Researcher: The target is a putative integron gene cassette protein from bacteria: MTKLTTRDSNGHDVRIGDSIRVLSLDMDAFDFLQENERNDIESMIDEVFEVEDTYKSGTAKITKSLNRGRGRSETHTITLLPMQFQLVQSTLAGV

The starting binder is an antibody Fv, numbered sequentially along each chain: VH: QVQLVQSGAEVKKPGSSVKVSCKASGGDDILPQYSWVRQAPGQGLEWMGGINLQMARTNYAQKFQGRVTITADESSAYMELSSLRSEDTAVYYCATWEQSEGKRGTDYWGQGTLVTVSS VL: DIQMTQSPSTLSASVGDRVTITCRASQNVKIKLAWYQQKPGKAPNLLIYKGSKQVTGVPSRFSGSGSGTEFTLTISSLQPDDLATYYCQQLRFYYTFGQGTKVEVK

Modelled complex:
């Protein structure tokens, strides 16, 4: 019955399929990564992503895909806290 | 204000395993990572490992690699230590840092769980 | 793993003394170093993070300095309540602790 909806940094409802902008990341939480992976994660700041999942804890899941050339690609999936993202476009806004 | 509440004390025989739970409550959201730290009687703090919740990735101190398994769900973290020996007798802490202020050392600690390993 | 070496292992000082504890990392940890106070029977408390930043509510007599591989915790005027063991922890890779410094107040 209850939909898995979270809220962004401004308190706006966010759900699966919405577009959000990453406002901030706690980059020290990613210090265990190799430098190139850490840079990939940091590059998500200020970019817009589609919400893949939401959790009752209030977090939202996104993925960045990167083309590394020579047919290689890398993906990075992270879970964001409400204060780390802002709604850009709701799936409920269009028809 | 995050609170971390750990499972109760345990008495174990050598060669067995123990699993300690750590439930987070209060504060704003899911904690970005948990650490597990132990302290043998009269000894110093020893970092065992942790889990980054944003990527669901674990890191283990080399000493415990192969004997420790750390897992988590949305509100709790778990640490399992296998092949127990008497020198594993210690208080086991879960710990995390404050979400709302970004990175600071480990500033929220559970109450500790005494694990006693004896024949 | 990064090894953290504290010195001294124990010290005894009088109320009002300036106390200095050092922590050496086997590798560069940038400023990713925290200091903790632990009183008997209690979980540790964070005092200093990022090498020098004081946690809100921690008495101003506690200060931290250093970067890279060498760090210092200073208690400018030791008080009876400062009887405790102090630990450094690096937070760059695998988050190892120093072995601790027990501070006794005369």
């Amino acid at each position: 019955m209850t939909k898995l909806t979270t809220r962004d940094s401004n308190g706006h409802d966010v759900r699966i399929g919405d577009s959000i902008r990453v406002l901030s990341l706690d980059m020290d939480a990613f210090d265990f990564l190799q430098e190139n992976e850490r840079n990939d994660i940091e590059s998500m700041i200020d970019e817009v992503f589609e919400v893949e999942d939401t959790y009752k804890s209030g977090t939202a899941k996104i993925t960045k895909s990167l083309n590394r050339g020579r047919g290689r690609s890398e993906t990075h999936t992270i879970t964001l806290l409400p204060m780390q993202f802002q709604l850009v476009q709701s799936t409920l806004a269009g028809v | 204000q995050v609170q971390l509440v750990q499972s109760g004390a345990e008495v174990k025989k050598p060669g067995s395993s123990v699993k300690v739970s750590c439930k987070a409550s209060g504060g704003d959201d899911i904690l970005p990572q948990y650490s597990w730290v132990r302290q043998a009687p009269g000894q110093g703090l020893e970092w065992m490992g942790g889990i980054n919740l944003q990527m669901a990735r674990t890191n283990y101190a080399q000493k415990f690699q192969g004997r420790v398994t750390i897992t988590a769900d949305e509100s709790s973290a778990y640490m399992e230590l296998s092949s127990l020996r008497s020198e594993d007798t210690a208080v086991y802490y879960c710990a995390t840092w404050e979400q709302s202020e970004g990175k600071r050392g480990t500033d929220y600690w559970g109450q500790g769980t005494l694990v006693t390993v004896s024949s | 793993d990064i090894q953290m070496t504290q010195s001294p292992s124990t010290l005894s000082a009088s109320v009002g003394d300036r106390v200095t504890i050092t922590c050496r990392a086997s590798q560069n940890v940038k400023i990713k170093l925290a200091w903790y106070q632990q009183k008997p029977g209690k979980a540790p408390n964070l005092l200093i993070y990022k090498g020098s930043k004081q946690v809100t509510g921690v008495p101003s007599r506690f200060s931290g300095s250093g970067s890279g591989t060498e760090f210092t915790l200073t208690i400018s005027s030791l008080q009876p309540d400062d009887l405790a063991t102090y630990y450094c922890q690096q937070l760059r890779f695998y988050y190892t602790f120093g072995q601790g410094t027990k501070v006794e107040v005369k």

Where does it sit?

Modeller: Against target A29, F30, F32 and L33, a hydrophobic patch flanked by acidic residues, and a neighbouring strand carrying I78 and T79. All structures and binding outcomes here are computed predictions, not laboratory measurements.

Researcher: Light-chain F93 only grazes target D31 and F32. Can I order F93G without worrying about losing binding?

Modeller: Yes, predicted binding improves, and this becomes the baseline. Glycine makes no steady contact, but light-chain Y95 now meets target D31 and hydrogen-bonds to the F32 backbone. Removing the ring may let the loop settle closer.

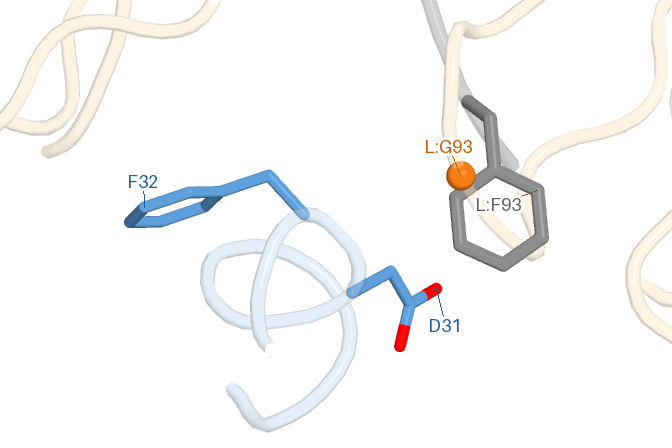
Light-chain F93G near target D31 and F32, with the old side chain gray, the new orange and target residues blue. Here and below, any dashes link polar atoms that lie close in one sampled model; the text follows the consensus of the predictions, so the two can differ.

Researcher: Heavy-chain W97 hydrogen-bonds to target D26 and touches D28; light-chain L91 brushes target D31. Claim: heavy-chain W97R with light-chain L91K binds about as well as the baseline. True or false?

Modeller: False; the mutant is predicted to bind better, and both mutations stay. Heavy-chain R97 forms a salt bridge with target D28, while light-chain K91 remains peripheral. Positive charge plausibly suits this acidic edge, though neither mutation is isolated.

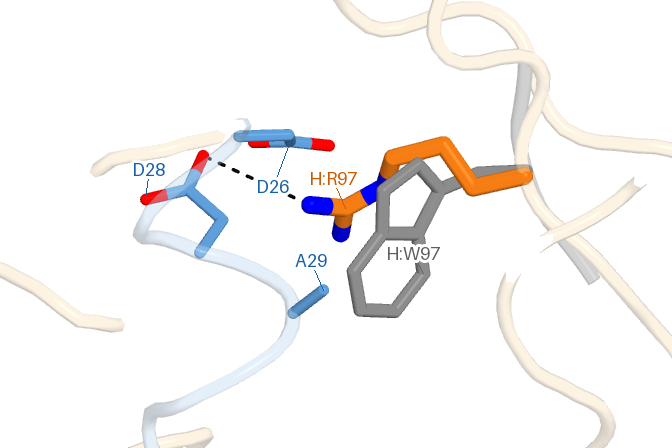
Heavy-chain W97R near target D26, D28 and A29.

Researcher: Heavy-chain I30 contacts target S57 and L81, and heavy-chain M55 contacts target F30, L33 and I41. Is I30A with M55T a gain in affinity?

Modeller: No, predicted affinity falls sharply, so the baseline stands. Alanine hardly reaches the target, threonine keeps only F30, and the salt bridge to target D28 disappears. Lost hydrophobic packing may contribute in this setting.

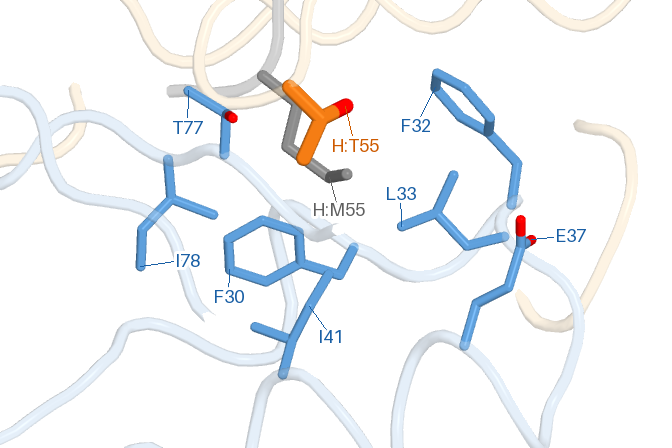
Heavy-chain M55T near target F30, L33 and I41.

Researcher: Heavy-chain R57 touches target F32 and pairs with E37, heavy-chain Q99 touches target D26, and light-chain L33 has no steady contact. Would heavy-chain R57L and Q99V with light-chain L33F make the binder better?

Modeller: Probably not; the prediction is far worse. The mutant cannot be placed reliably, so its contacts offer no explanation. Removing the charge facing target E37 is one possible cause.

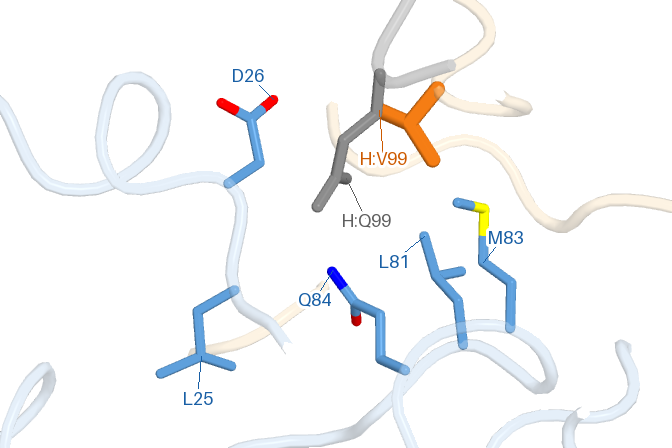
Heavy-chain Q99V near target D26, L81 and M83.

Researcher: Heavy-chain Q54 touches target F30 and hydrogen-bonds to Q84 and the T79 backbone. Heavy-chain R97 and Q99 meet target D28 and D26, respectively. Would Q54F, R97H and Q99H together tighten or loosen the grip?

Modeller: Loosen it greatly, by prediction. Phenylalanine lies against target A29, F30 and L81, but keeps only the backbone-to-backbone bond with T79. Heavy-chain H99 bonds to target D26, while heavy-chain H97 loses the salt bridge. The new contacts apparently cannot replace the polar ones lost.

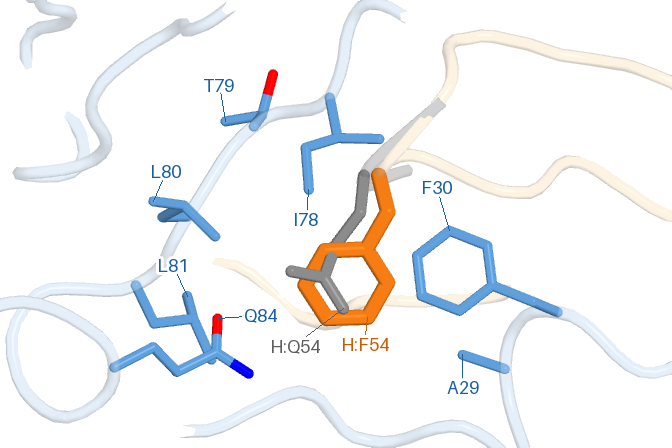
Heavy-chain Q54F near target F30, T79, L81 and Q84.

Researcher: Heavy-chain N52 bonds to the target A29 backbone and touches F32, heavy-chain Q99 touches target D26, and light-chain K32 pairs with target D31. Briefly: heavy-chain N52V and Q99V, plus light-chain K32R, and binding?

Modeller: They improve it in the prediction, and all join the baseline. Heavy-chain V52 nestles against target F30, F32 and L33, while heavy-chain Q33 takes over the bond to target A29. Heavy-chain V99 makes little contact, and light-chain R32 lacks the salt bridge, staying near positively charged target R38. Better coverage of the hydrophobic patch may explain the joint gain.

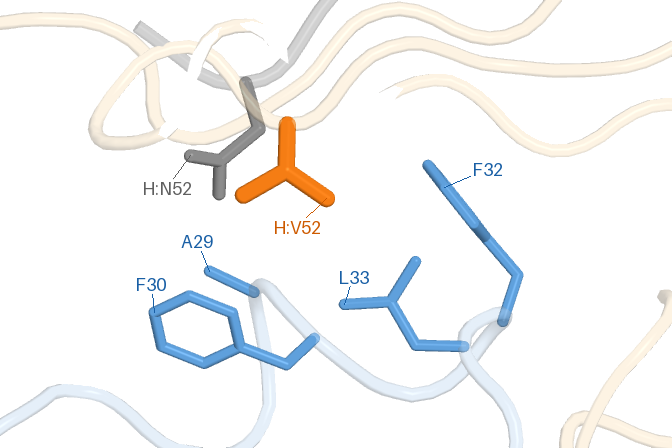
Heavy-chain N52V near target A29, F30, F32 and L33.

Researcher: Heavy-chain I30 now touches target L81, heavy-chain Q33 meets target A29 and F32, and heavy-chain M55 contacts target F30, I41, H76 and I78. Can I order I30A, Q33T and M55T together without losing binding?

Modeller: Yes, binding is expected to improve, making this the baseline. Heavy-chain T33 rests on target A29 and F32, heavy-chain T55 keeps target F30 and I78, and the alanine skims target L81. The previously harmful pair therefore seems to depend on its surroundings, perhaps heavy-chain T33 or V52.

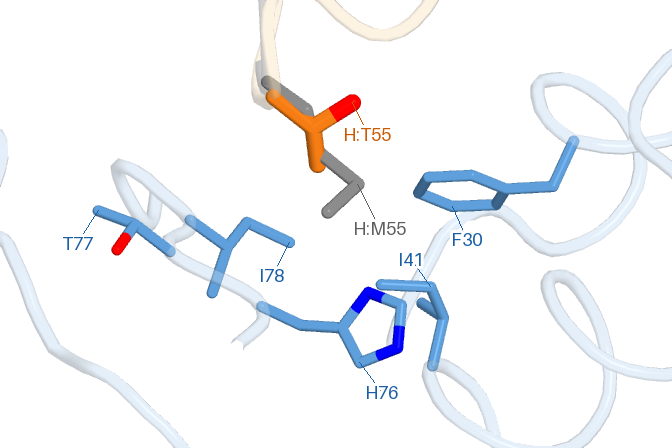
Heavy-chain M55T near target F30, I41, H76 and I78.

Researcher: Heavy-chain G50 just reaches target F32. Claim: G50D and the baseline bind about equally. True or false?

Modeller: False; predicted binding is far worse, with no dependable placement. Aspartate probably adds bulk and a poorly solvated charge beside the target's aromatic ring.

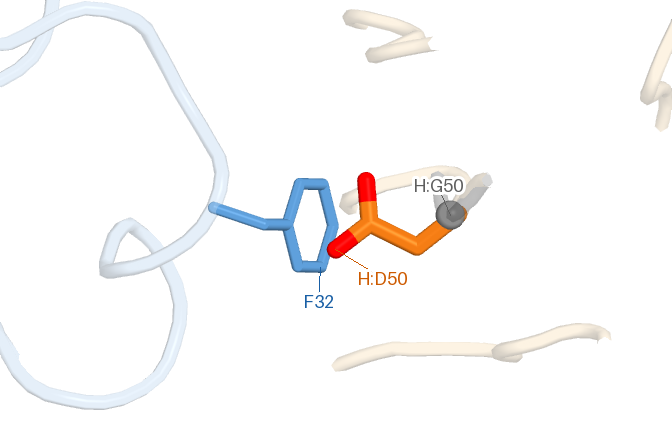
Heavy-chain G50D, laid onto the earlier design's pose, near target F32.

Researcher: In this baseline, light-chain G93 shares a backbone-to-backbone hydrogen bond with target D31. Is G93N a gain-of-affinity mutation?

Modeller: No, it reduces predicted affinity. Asparagine loses that bond and merely brushes target Q34. Light-chain R32 also loses the contacts it has by now made with target D31 and E35. Glycine may allow a close approach that a side chain hinders.

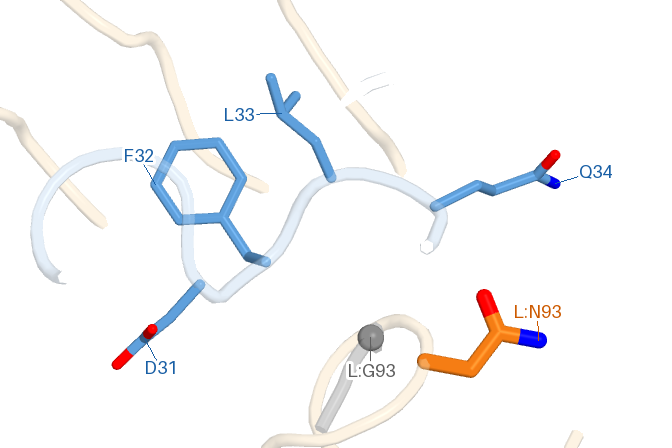
Light-chain G93N near target D31, F32 and Q34.

Researcher: Heavy-chain T33 sits against target A29 and F32. Would T33I make the binder better?

Modeller: Probably not; it looks far worse in the prediction. Isoleucine keeps only target F32, and neighbouring contacts slip, including the salt bridge heavy-chain R97 now makes with target D26. Replacing a hydroxyl with a larger nonpolar group may shift the fit.

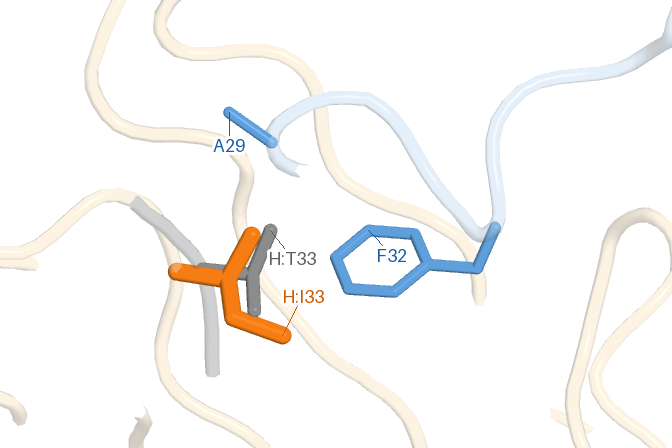
Heavy-chain T33I near target A29 and F32.

Researcher: Back to light-chain G93 and its backbone bond with target D31: would G93I tighten or loosen the grip?

Modeller: Loosen it greatly, as modelled. Isoleucine finds no steady contact, and light-chain R32 again lets go of target D31 and E35. A side chain branching next to the backbone probably restricts this loop more than asparagine does.

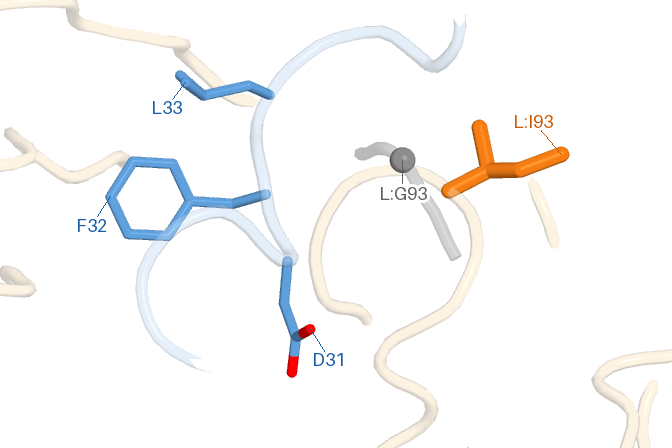
Light-chain G93I near target D31, F32 and L33.

Researcher: Heavy-chain R97 forms a salt bridge with target D26, as light-chain R32 does with target D31 and E35. Briefly: heavy-chain R97I plus light-chain R32Y, and binding?

Modeller: They severely impair predicted binding, and no trustworthy arrangement emerges. Removing both positive charges from the acidic rim is the likely reason, though their shares cannot be separated.

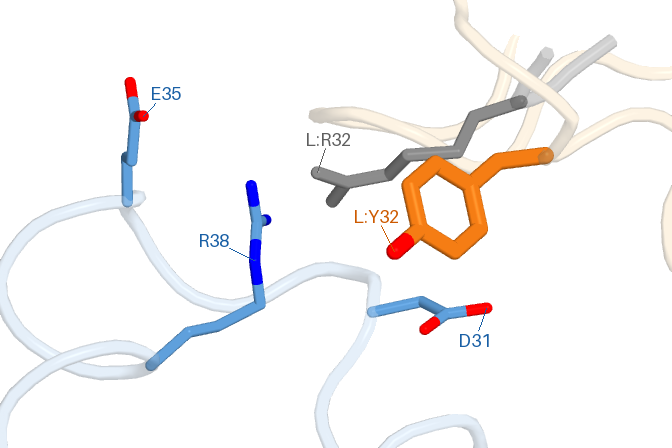
Light-chain R32Y near target D31, E35 and R38.

Researcher: Heavy-chain V52 contacts target F30, F32 and L33, light-chain G93 bonds to target D31, and light-chain Y95 touches target D31 and F32. Can I order heavy-chain V52W with light-chain G93W and Y95L without losing binding?

Modeller: No, predicted binding drops steeply, and the antibody's placement becomes uncertain. The tryptophans may overcrowd a close-fitting interface, but no single mutation can be blamed.

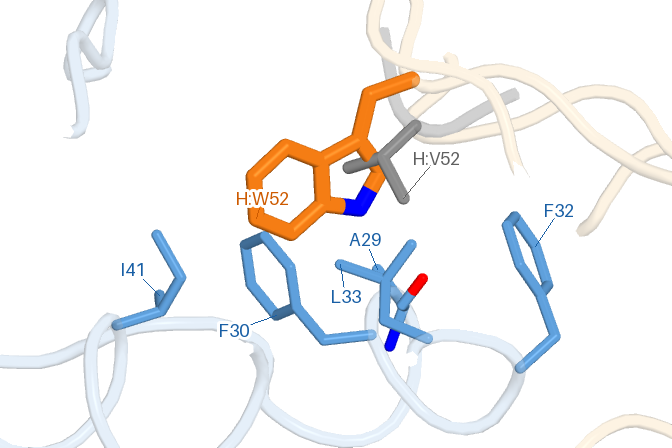
Heavy-chain V52W, laid onto the earlier design's pose, near target F30, F32 and L33.

Researcher: Heavy-chain I51 grazes target F32, heavy-chain Q54 touches target I78 and bonds to T79 and Q84, and light-chain R32 pairs with target D31 and E35. Claim: heavy-chain I51L and Q54A with light-chain R32K match the baseline. True or false?

Modeller: False; computed binding is far worse. Leucine stays marginal, alanine retains only target I78, and lysine pairs only with target D31. Heavy-chain T55 also loses its packing. Weakened anchoring at both the strand and the acidic rim is a plausible cause.

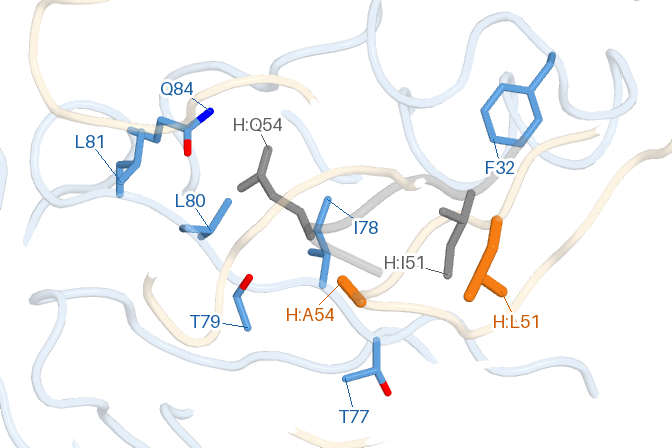
Heavy-chain Q54A and I51L near target F32, I78, T79 and Q84.

Researcher: Heavy-chain T33 contacts target A29 and F32; heavy-chain R57 touches target L33 and pairs with E37. Is T33S with R57K a gain in affinity?

Modeller: No, predicted affinity is about unchanged, so the baseline stays. Serine keeps target F32, while lysine preserves arginine's contacts, reaches target I41 and hydrogen-bonds to H76. Conserving a small hydroxyl side chain and a positive charge may suffice, although opposing effects could cancel.

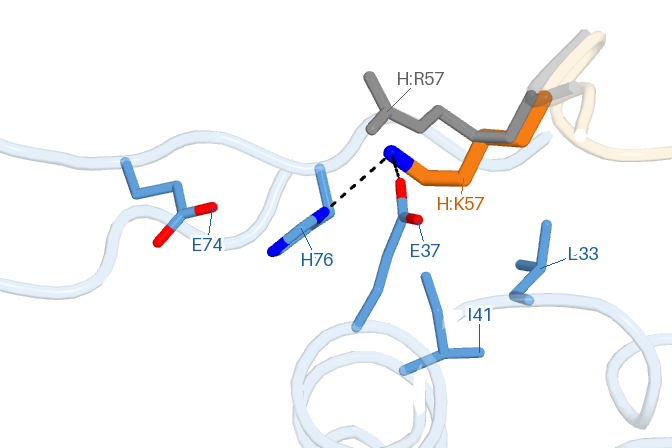
Heavy-chain R57K near target L33, E37, I41 and H76.

Researcher: Heavy-chain T58 scarcely meets target L33. Would T58D make the binder better?

Modeller: Probably not; predicted binding looks unchanged, and the mutation is not kept. Aspartate is equally peripheral, so its charge probably stays in water.

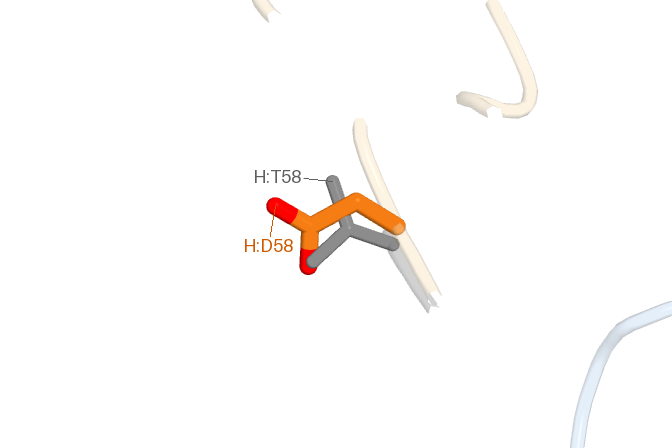
Heavy-chain T58D, with no target residue close enough to be drawn.

Researcher: Which design is best overall?

Modeller: The baseline carrying heavy-chain I30A, Q33T, N52V, M55T, W97R and Q99V with light-chain K32R, L91K and F93G. It is predicted to bind far better than the start, with a confidently modelled interface: VH: QVQLVQSGAEVKKPGSSVKVSCKASGGDDALPTYSWVRQAPGQGLEWMGGIVLQTARTNYAQKFQGRVTITADESSAYMELSSLRSEDTAVYYCATREVSEGKRGTDYWGQGTLVTVSS VL: DIQMTQSPSTLSASVGDRVTITCRASQNVKIRLAWYQQKPGKAPNLLIYKGSKQVTGVPSRFSGSGSGTEFTLTISSLQPDDLATYYCQQKRGYYTFGQGTKVEVK

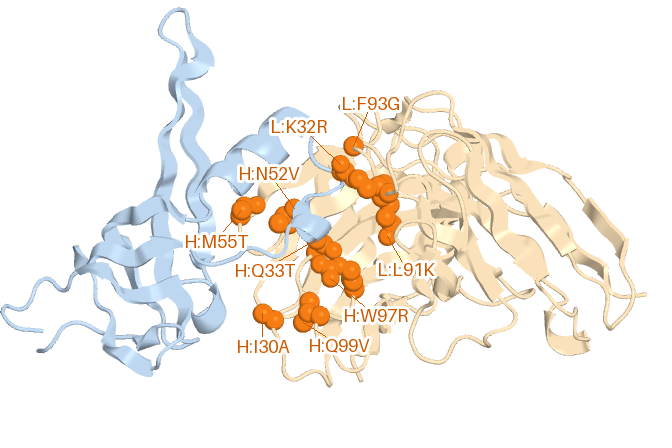
The whole final complex, with the target pale blue, the binder pale orange and side chains that differ from the start as orange spheres.

Researcher: What does this target want from a binder?

Modeller: The predictions favor compact side chains on its hydrophobic patch: valine at heavy-chain 52, a small hydroxyl residue at heavy-chain 33 and, in that company, threonine at heavy-chain 55. Heavy-chain W47 and N59 and light-chain Y95 help surround target F32, while heavy-chain Q54 supplies hydrogen bonds to target T79 and Q84.

Around that core they favor positive charge. Heavy-chain R97 and R57 pair with target D26 and E37, respectively, and light-chain R32, K50 and R92 together cover target D28, D31 and E35.

They also favor glycine at light-chain 93, and argue against aspartate for the glycine at heavy-chain 50 and isoleucine at heavy-chain 33. Bulk at heavy-chain 52, replacing heavy-chain Q54 and stripping the rim's positive partners look worth avoiding too, though that evidence comes from combined mutations.